# A nanobody against the SIII p18 subunit, mutation by mutation

The target is the p18 subunit of RNA polymerase II transcription factor SIII from Caenorhabditis: MSQQELFFEVRRNRSHIYLDAEESHSVMELKLMLAGITRDPVNHMELWKLDEDGNKSQLLHDTATLSDAGFSSTNAKAQCPAALGLRLTNAEEHLTISDVSTAPPIPDTMRQEQAPQE

The starting binder is a 125-residue nanobody: QVQLVESGGGLVQAGGSLRLSCAASGRTFSRYIIGWFRQAPGKEREFVAAIFWANGRTYYADSVKGRFTISRDNAKNTVYLQMNSLKPEDTAVYYCAALNVRPDGGRLRLLESYWGQGTQVTVSS

Predicted starting complex, target first:
């Protein structure tokens, strides 16, 4: 009932990811939600507040609640979500994480060499 | 109405192993992200590991990668953290958290989160 639902637009390069959470949730909880979408390693994610020009202005601390980070129903609205920047601290990027987390598929381009007798 | 109970903490010598459990009561974890966090005295709580219940995908902090393994048991509605090669730096209260996440109209919504009371892990040298 009396929950302060907050709305976020997470920007990663040209991608926009929209997240909703409550003011008592933490920055780390947002990062875990993002990991489910982007497949990036959580411990290599930085979430930043963006200023009005879209520049990173303040690194958000993992343990801060969204309220402690300065978000409220007045600046994180459904019609005008609070903008956050997502930065990955590891330059190795998404290919490394995919290799660790999933079995590599063999695309059709490799089927003739390792083709099973099926 | 979900309650999380951590167990399995204790005192262990460096190089040893412990297995933590996070049991949920009241419902299944079908859409939850389950995370382990820890807090040492005088330090802030930090992320340790997480598992996405639906697909089993896992994530680890760099400080524990290769030593800790998070896993799940659907039948027991329980998530485990296997901690091997323990170091004194791993000494902390370990907390389990469960995040109920739902897709909603092209957005991802965190409906609720639950935290356990913590279990102490002490690694002596």
């Amino acid at each position: 009932m009396s929950q302060q639902e907050l709305f976020f637009e997470v920007r990663r390069n040209r991608s926009h990811i929209y997240l909703d959470a409550e003011e008592s949730h933490s920055v780390m909880e947002l990062k875990l939600m993002l990991a489910g979408i982007t497949r990036d390693p959580v411990n290599h994610m930085e979430l930043w507040k963006l200023d009005e020009d879209g520049n990173k202005s303040q690194l958000l601390h993992d343990t801060a609640t969204l309220s402690d980070a300065g978000f409220s129903s007045t600046n994180a609205k459904a019609q005008c979500p609070a903008a956050l920047g997502l930065r990955l601290t590891n330059a190795e990027e998404h290919l490394t994480i995919s290799d660790v987390s999933t079995a590599p598929p063999i695309p059709d381009t490799m089927r003739q060499e390792q083709a099973p007798q099926e | 109405q979900v309650q999380l109970v951590e167990s399995g903490g204790g005192l262990v010598q460096a190089g040893g192993s412990l297995r933590l459990s996070c049991a949920a009561s009241g419902r299944t974890f079908s859409r939850y992200i389950i995370g382990w966090f820890r807090q040492a005295p005088g330090k802030e709580r930090e992320f340790v590991a997480a598992i996405f219940w639906a697909n089993g995908r896992t994530y680890y902090a760099d400080s524990v990668k290769g030593r800790f393994t998070i896993s799940r048991d659907n039948a027991k509605n329980t998530v485990y953290l296997q901690m091997n090669s323990l170091k004194p730096e791993d000494t902390a209260v370990y907390y389990c958290a469960a995040l109920n996440v739902r897709p909603d109209g092209g957005r991802l919504r965190l409906l609720e989160s639950y935290w356990g009371q913590g279990t102490q892990v002490t690694v002596s040298s």

Numbering runs sequentially along each chain and follows no antibody scheme. All structures and outcomes here are predictions and may not reflect real binding.

The site centers on a target helix bearing Met28, Glu29, Leu32, Met33, Ala35 and Gly36. The binder covers it with framework residues Phe37 and Phe47 and with two of its variable loops, CDR2 and CDR3. Beside the helix, a target strand forms backbone hydrogen bonds with CDR3 through Tyr18 and Asp20. Target Asp20 and Glu5 also form salt bridges with binder Arg107 and Arg109, respectively.

Each variant is built from and compared with the reference, meaning the best design so far. All mutations are in the binder.

## p.Ile33Pro

Ile33, in CDR1, only grazes target Leu32 and Met33. Our model estimates that p.Ile33Pro greatly diminishes binding, so the reference stands. No reliable complex emerges. Since the original contact is so light, isoleucine may matter mainly for supporting the binder's own structure.

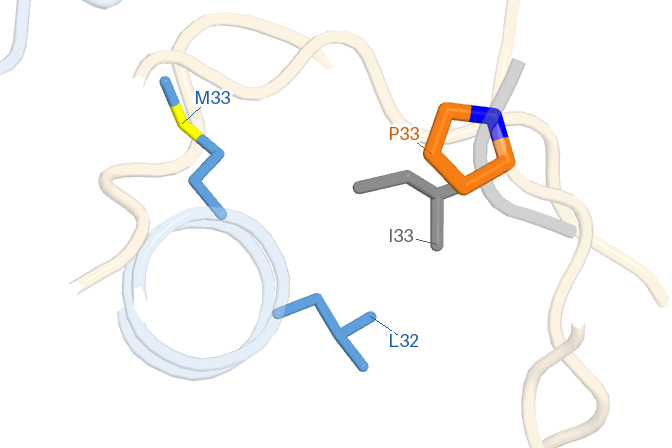
Mutation p.Ile33Pro laid onto the reference pose, with the old side chain gray, the new one orange, and target Leu32 and Met33 blue. Only one of the repeated predictions is pictured each time, with dashes for its possible hydrogen bonds; the discussion ignores those that don't recur across predictions.

## p.Leu99Pro

Leu99, in CDR3, rests against target Glu29 and Leu32. Our model suggests that p.Leu99Pro severely hinders recognition, and it is dropped. The binder cannot be placed with confidence. Proline probably removes helix packing while constraining the backbone at the base of the loop.

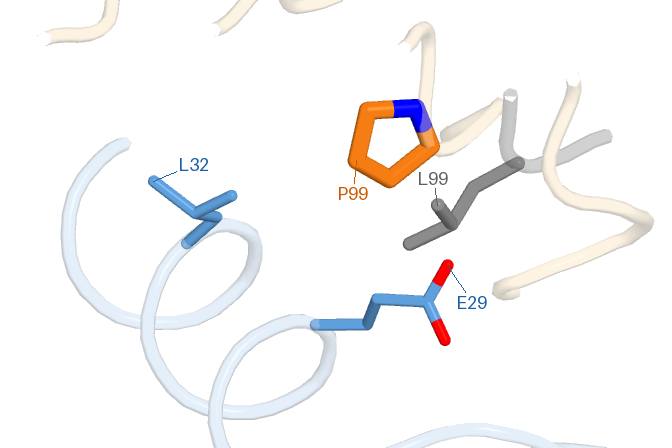
Mutation p.Leu99Pro beside target Glu29 and Leu32.

## p.Tyr59Phe

Tyr59, in CDR2, touches target Ala35 and hydrogen-bonds to its backbone. What is modeled here is p.Tyr59Phe, and it appears to enhance binding, making this variant the reference. The pose shifts, and the ring now lies against target Arg39 and Asp40. Losing the hydroxyl costs a hydrogen bond but may free the ring to settle differently.

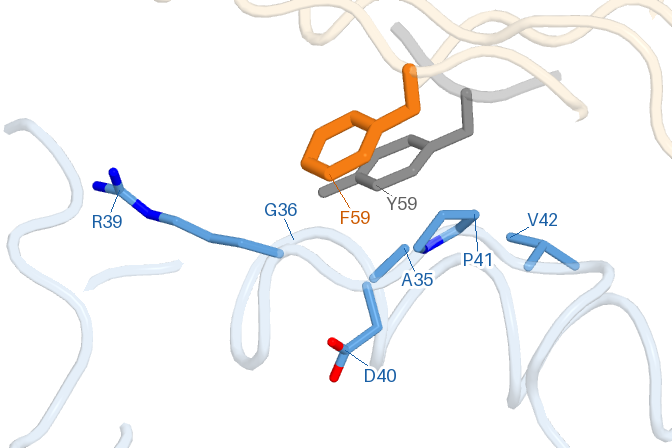
Mutation p.Tyr59Phe with target Ala35, Arg39, Asp40 and their neighbors.

## p.Arg31Met/p.Ala54Thr/p.Leu110Trp

Binder Arg31 and Ala54 have no stable target contacts. Leu110, in CDR3, pairs its backbone with target Asp20 and nestles among Ala21, His25, Glu29 and Met33. Should these mutations be adopted, the target is expected to be held far more weakly, so they are set aside. There is no dependable pose to inspect. Tryptophan may be too bulky for the space leucine fills, although its effect is not isolated.

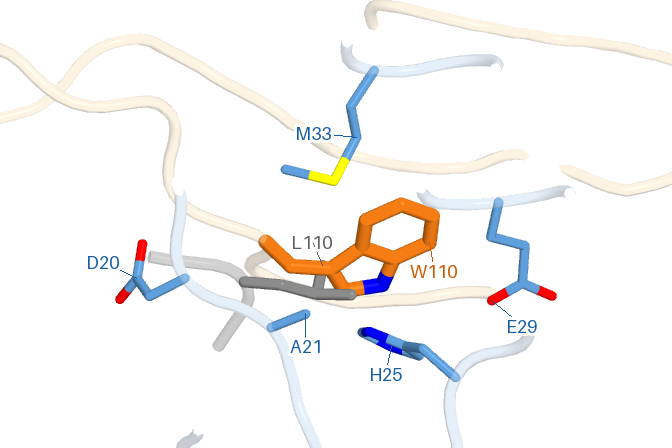
Mutation p.Leu110Trp among target Asp20, Ala21, His25, Glu29 and Met33.

## p.Ile33Tyr

Tyrosine replaces the CDR1 isoleucine that brushes target Leu32 and Met33. For binding, p.Ile33Tyr is predicted to be very harmful, and the reference stays. The model finds no convincing arrangement. With both proline and a large aromatic disfavored, this position may depend on isoleucine's particular shape.

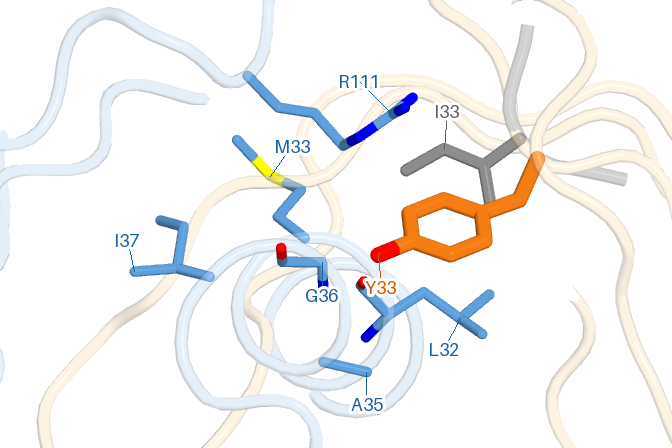
Mutation p.Ile33Tyr laid onto the reference pose, near target Leu32, Met33 and Gly36.

## p.Phe52Asn/p.Arg102Lys/p.Arg109Lys

Phe52, in CDR2, covers target Ala35 and Gly36. In CDR3, Arg102 has no steady partner, while Arg109 forms salt bridges with target Glu5 and Asp20. Our model estimates that the combination diminishes binding, and it is not kept.

In a shifted pose, Asn52 hardly reaches target Gly36, and Lys109 still touches Asp20 but bridges only to Glu5. Packing also disappears between binder Phe47 and target Leu32, and between binder Arg107 and target Asp20. Removing the aromatic cover from the helix is one plausible contributor.

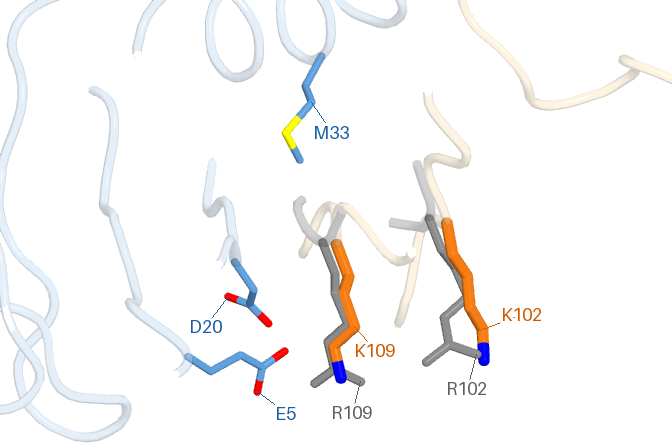
Mutations p.Arg109Lys/p.Arg102Lys with target Glu5, Asp20 and Met33, the reference binder laid onto the new pose.

## p.Phe52Val

Here the ring over target Ala35 and Gly36 is exchanged on its own. Our model suggests that p.Phe52Val strongly hinders recognition, so Phe52 remains. No trustworthy complex is produced. Alanine and glycine protrude very little from a helix, and valine may be too short to reach them.

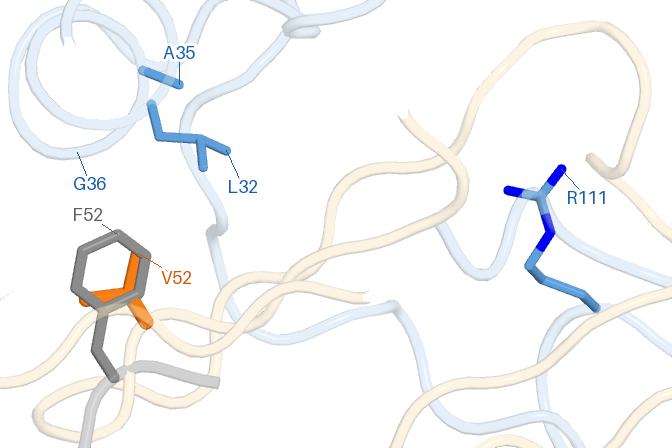
Mutation p.Phe52Val near target Leu32, Ala35, Gly36 and Arg111.

## p.Ser113Thr

Ser113, late in CDR3, hydrogen-bonds to target Glu29. As modeled, p.Ser113Thr appears to enhance binding greatly, and this variant becomes the reference.

Threonine keeps the hydrogen bond and adds packing against Glu29. As the pose adjusts, binder Glu44 meets target Thr63, and binder Asp62 trades packing on target His44 for a hydrogen bond to Asn43. The extra methyl group probably fills space while helping to orient the hydroxyl.

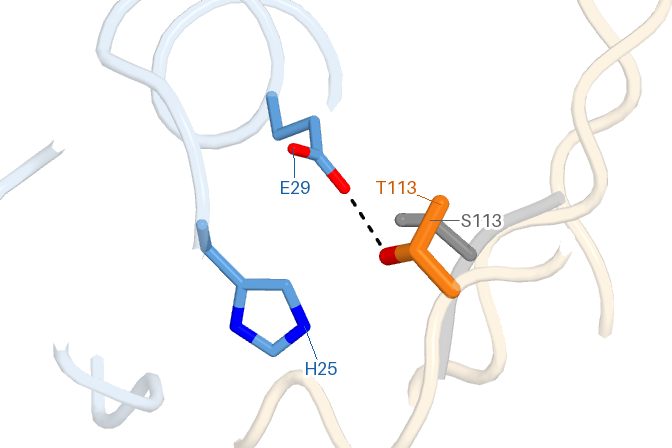
Mutation p.Ser113Thr beside target His25 and Glu29.

## p.Leu110Ile

Leu110, backbone-bonded to target Asp20 and surrounded by Ala21, His25, Glu29 and Met33, is replaced by its isomer. Should p.Leu110Ile be adopted, the predicted hold on the target is far weaker, so leucine stays. The binder's placement becomes uncertain. Moving the branch closer to the backbone preserves volume and hydrophobicity, which suggests a problem of fit in this particular loop.

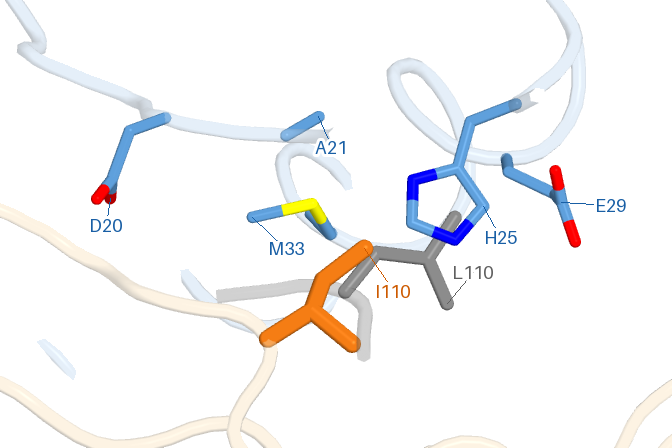
Mutation p.Leu110Ile among target Asp20, Ala21, His25, Glu29 and Met33.

## p.Val101Pro/p.Leu110Val/p.Glu112Asp

Within CDR3, Val101 touches target Met33, Leu110 sits between the target's strand and helix, and Glu112 skims target His25. For binding, this combination is predicted to be roughly inconsequential, and the reference is retained.

The pose shifts, with Pro101 against target Gly36 and Ile37 and Asp112 lacking a steady partner. Val110 keeps the backbone bond to target Asp20 and contacts Leu19, Ala21, His25 and Met33. Valine branches where isoleucine does, so branching alone cannot explain the isoleucine result. Its smaller size or the accompanying mutations may allow the loop to adapt.

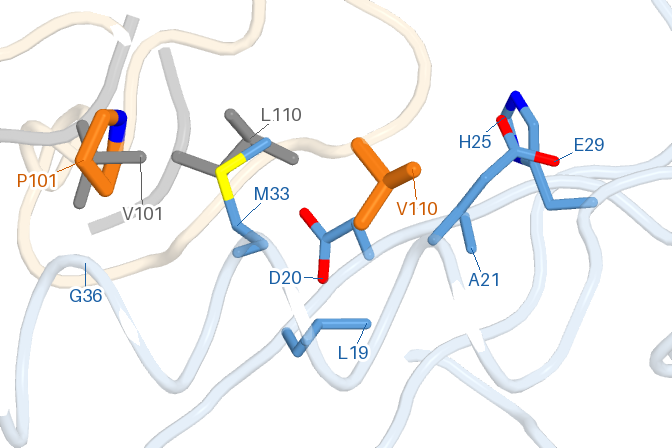
Mutations p.Leu110Val/p.Val101Pro with target Asp20, His25, Met33 and Gly36, the reference binder laid onto the new pose.

## p.Arg57Ser/p.Leu99Tyr/p.Arg107Lys

Binder Arg57 lies against the similarly charged target Arg39, and Leu99 contacts target Glu29 and Leu32. Binder Arg107 leans on target Tyr18 and forms a salt bridge with Asp20. Our model estimates that these mutations sharply diminish binding, and none is kept. Without a credible pose the cause is unclear, but crowding at position 99 or loss of the broad Arg107 side chain could outweigh any relief of charge repulsion.

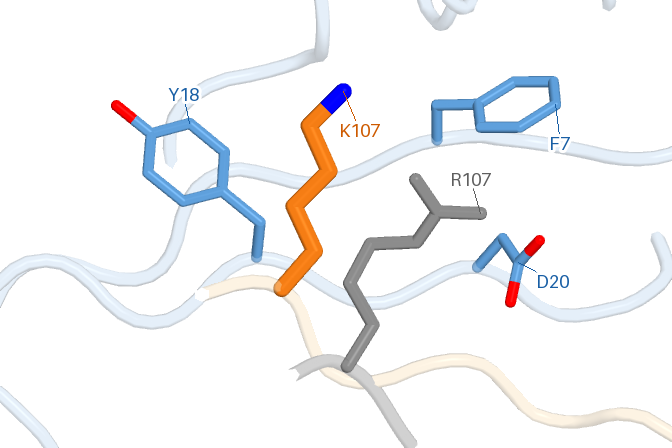
Mutation p.Arg107Lys near target Phe7, Tyr18 and Asp20.

## p.Phe59Trp/p.Leu99Asn/p.Glu112Pro

In the current reference, Phe59 touches target Ala35, Leu99 meets target Glu29 and Leu32, and Glu112 just reaches target His25. Our model suggests that the combination badly hinders recognition, and it is discarded. No well-defined complex results. A larger ring, a polar group beside target Leu32 and a proline in CDR3 could each contribute.

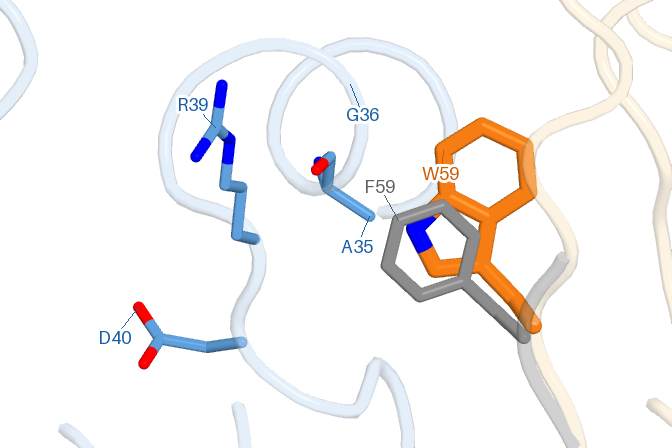
Mutation p.Phe59Trp laid onto the reference pose, with target Ala35, Gly36, Arg39 and Asp40.

## p.Phe59Tyr/p.Leu99Met/p.Leu108Ile

Binder Phe59 sits on target Ala35, and Leu99 on target Glu29 and Leu32. Leu108, in CDR3, pairs its backbone with target Tyr18 and Asp20 and touches Leu19, Met33 and Ile37. Modeled together, these mutations appear to enhance binding, and all pass into the new reference.

The restored Tyr59 hydrogen-bonds to the backbone of target Ala35 and also reaches Pro41 and Val42. Met99 keeps leucine's partners, while Ile108 keeps all but target Leu19. Binder Ala50 gains contact with target Leu32, and binder Phe37 loses target Met28.

No single mutation can take the credit. Phenylalanine was favored at position 59 earlier, so either that preference depends on context or the other mutations compensate.

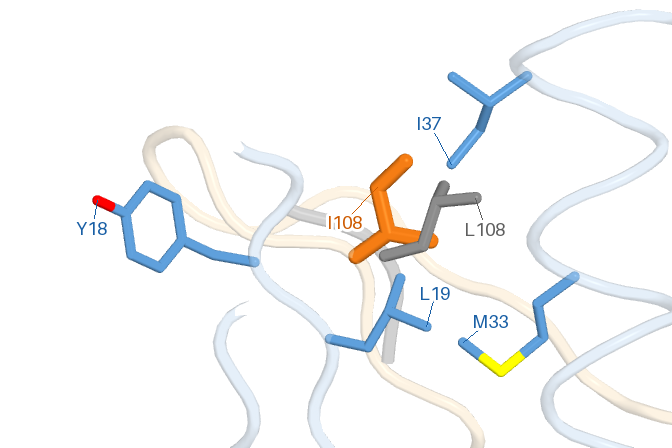
Mutation p.Leu108Ile with target Tyr18, Leu19, Met33 and Ile37.

## p.Thr28Tyr/p.Phe52Gln/p.Asn55His

Thr28, in CDR1, grazes target Glu118. In CDR2, Phe52 covers target Gly36, and Asn55 lightly touches target Arg39 and Glu113. Should these mutations be adopted, the target is expected to be held about equally tightly, so the reference stands.

The new residues meet the target's C-terminal region: Tyr28 at Ala115, Gln52 at Asp108, and His55 at Asp108 and Gln112. Binder Ile33 and Ala50 lose contact with target Leu32, while binder Tyr59 gains it. The new contacts may offset the loss of the Phe52 ring.

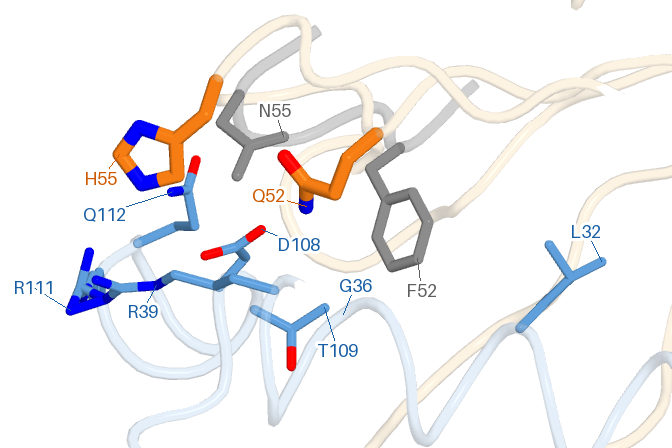
Mutations p.Phe52Gln/p.Asn55His near target Gly36, Arg39, Asp108 and Gln112.

## p.Thr28Arg/p.Met99Tyr/p.Val101Phe

Binder Thr28 and Val101 make marginal contact with target Glu118 and Met33, respectively, and Met99 lies on target Glu29 and Leu32. For binding, this set is predicted to be very harmful, and it is rejected.

Tyr99 hydrogen-bonds to target Glu29 but leaves Leu32, while Arg28 and Phe101 find no stable partners. In the shifted pose, binder Leu110 loses its backbone bond to target Asp20, and binder Arg109 its salt bridge to Glu5. The added rings may push CDR3 out of position.

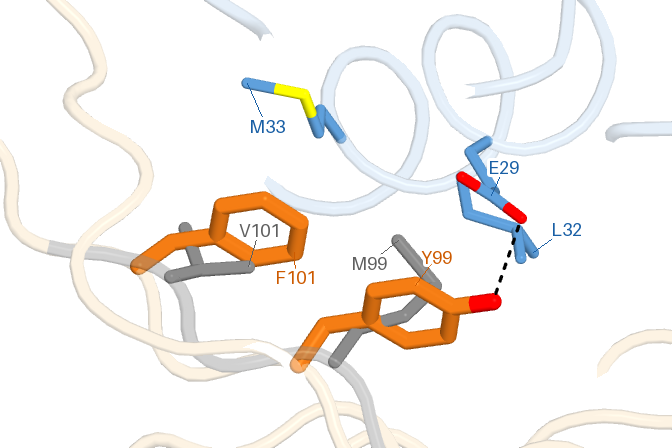
Mutations p.Met99Tyr/p.Val101Phe beside target Glu29, Leu32 and Met33.

## p.Thr113Gln

Binder Thr113 now hydrogen-bonds to target His25 and Glu29. Our model estimates that p.Thr113Gln greatly diminishes binding, so threonine stays. Gln113 bonds only to Glu29, and the pose moves. Binder Tyr59 and Asp62 lose their hydrogen bonds to target Ala35 and Asn43, and binder Glu44 its packing on Thr63. The longer side chain probably displaces the binder enough to disturb distant contacts.

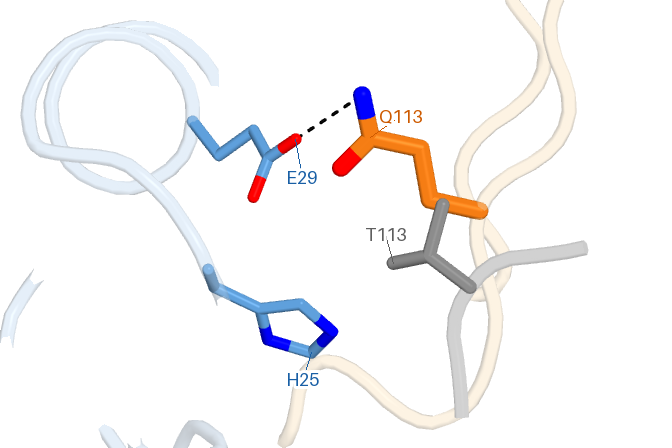
Mutation p.Thr113Gln beside target His25 and Glu29.

## p.Arg109Lys

Binder Arg109 forms a salt bridge with target Glu5 and rests on Asp20. Our model suggests that p.Arg109Lys has little effect on recognition, and the reference is unchanged. Lysine reproduces both contacts, so either positive side chain seems sufficient. This hints that the earlier setback involving Lys109 came from its companion mutations, although the background differs.

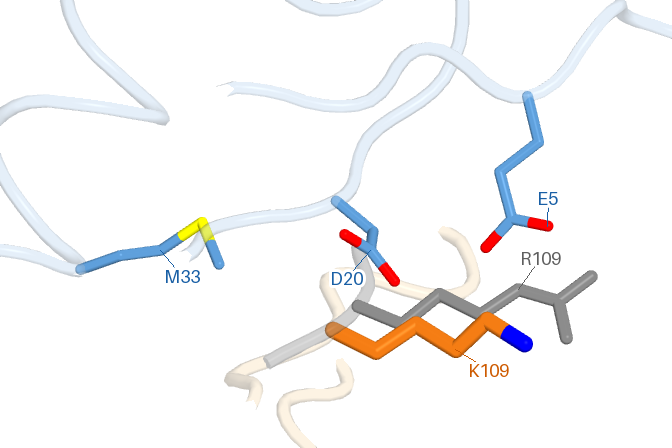
Mutation p.Arg109Lys with target Glu5, Asp20 and Met33.

## The resulting design

The best design overall is p.Leu99Met/p.Leu108Ile/p.Ser113Thr, with position 59 back at its original tyrosine. Its interface is confidently modeled, and its predicted binding is far better than at the start.

Its sequence is: QVQLVESGGGLVQAGGSLRLSCAASGRTFSRYIIGWFRQAPGKEREFVAAIFWANGRTYYADSVKGRFTISRDNAKNTVYLQMNSLKPEDTAVYYCAAMNVRPDGGRIRLLETYWGQGTQVTVSS

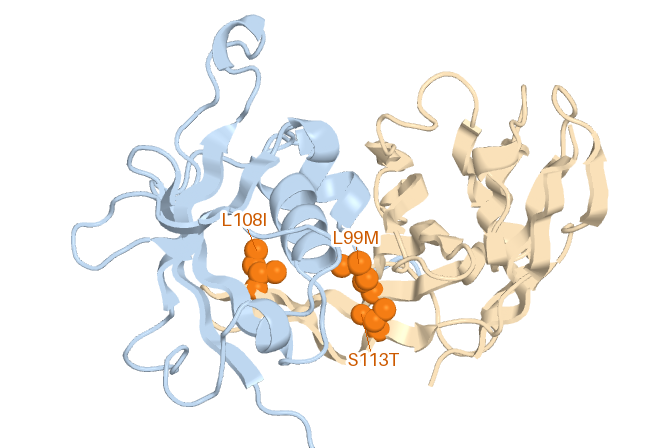
The whole final complex, with the target pale blue, the binder pale orange and side chains that differ from the start as orange spheres.

## What this target wants from a binder

The predictions favor a CDR3 that pairs with the backbone of target Tyr18 and Asp20 through binder positions 108 and 110, whose aliphatic side chains reach the helix. Isoleucine or leucine serves at 108, and leucine is the best-supported choice at 110. Binder Arg107 and a positive residue at 109 complement target Asp20 and Glu5.

Along the helix, the clearest predicted gain comes from threonine at binder position 113, a compact hydrogen-bonding partner for target His25 and Glu29. The favored binders also have methionine or leucine at 99, isoleucine at 33, and tyrosine or phenylalanine at 59. Framework Phe47 adds hydrophobic packing but is never varied. Phe52 is worth keeping unless other contacts replace it.

The predictions argue against proline at 33 or 99, tyrosine at 33, valine at 52, isoleucine at 110 and glutamine at 113. Large aromatics at 99, 101 and 110 also look risky, although that evidence comes only from combined mutations.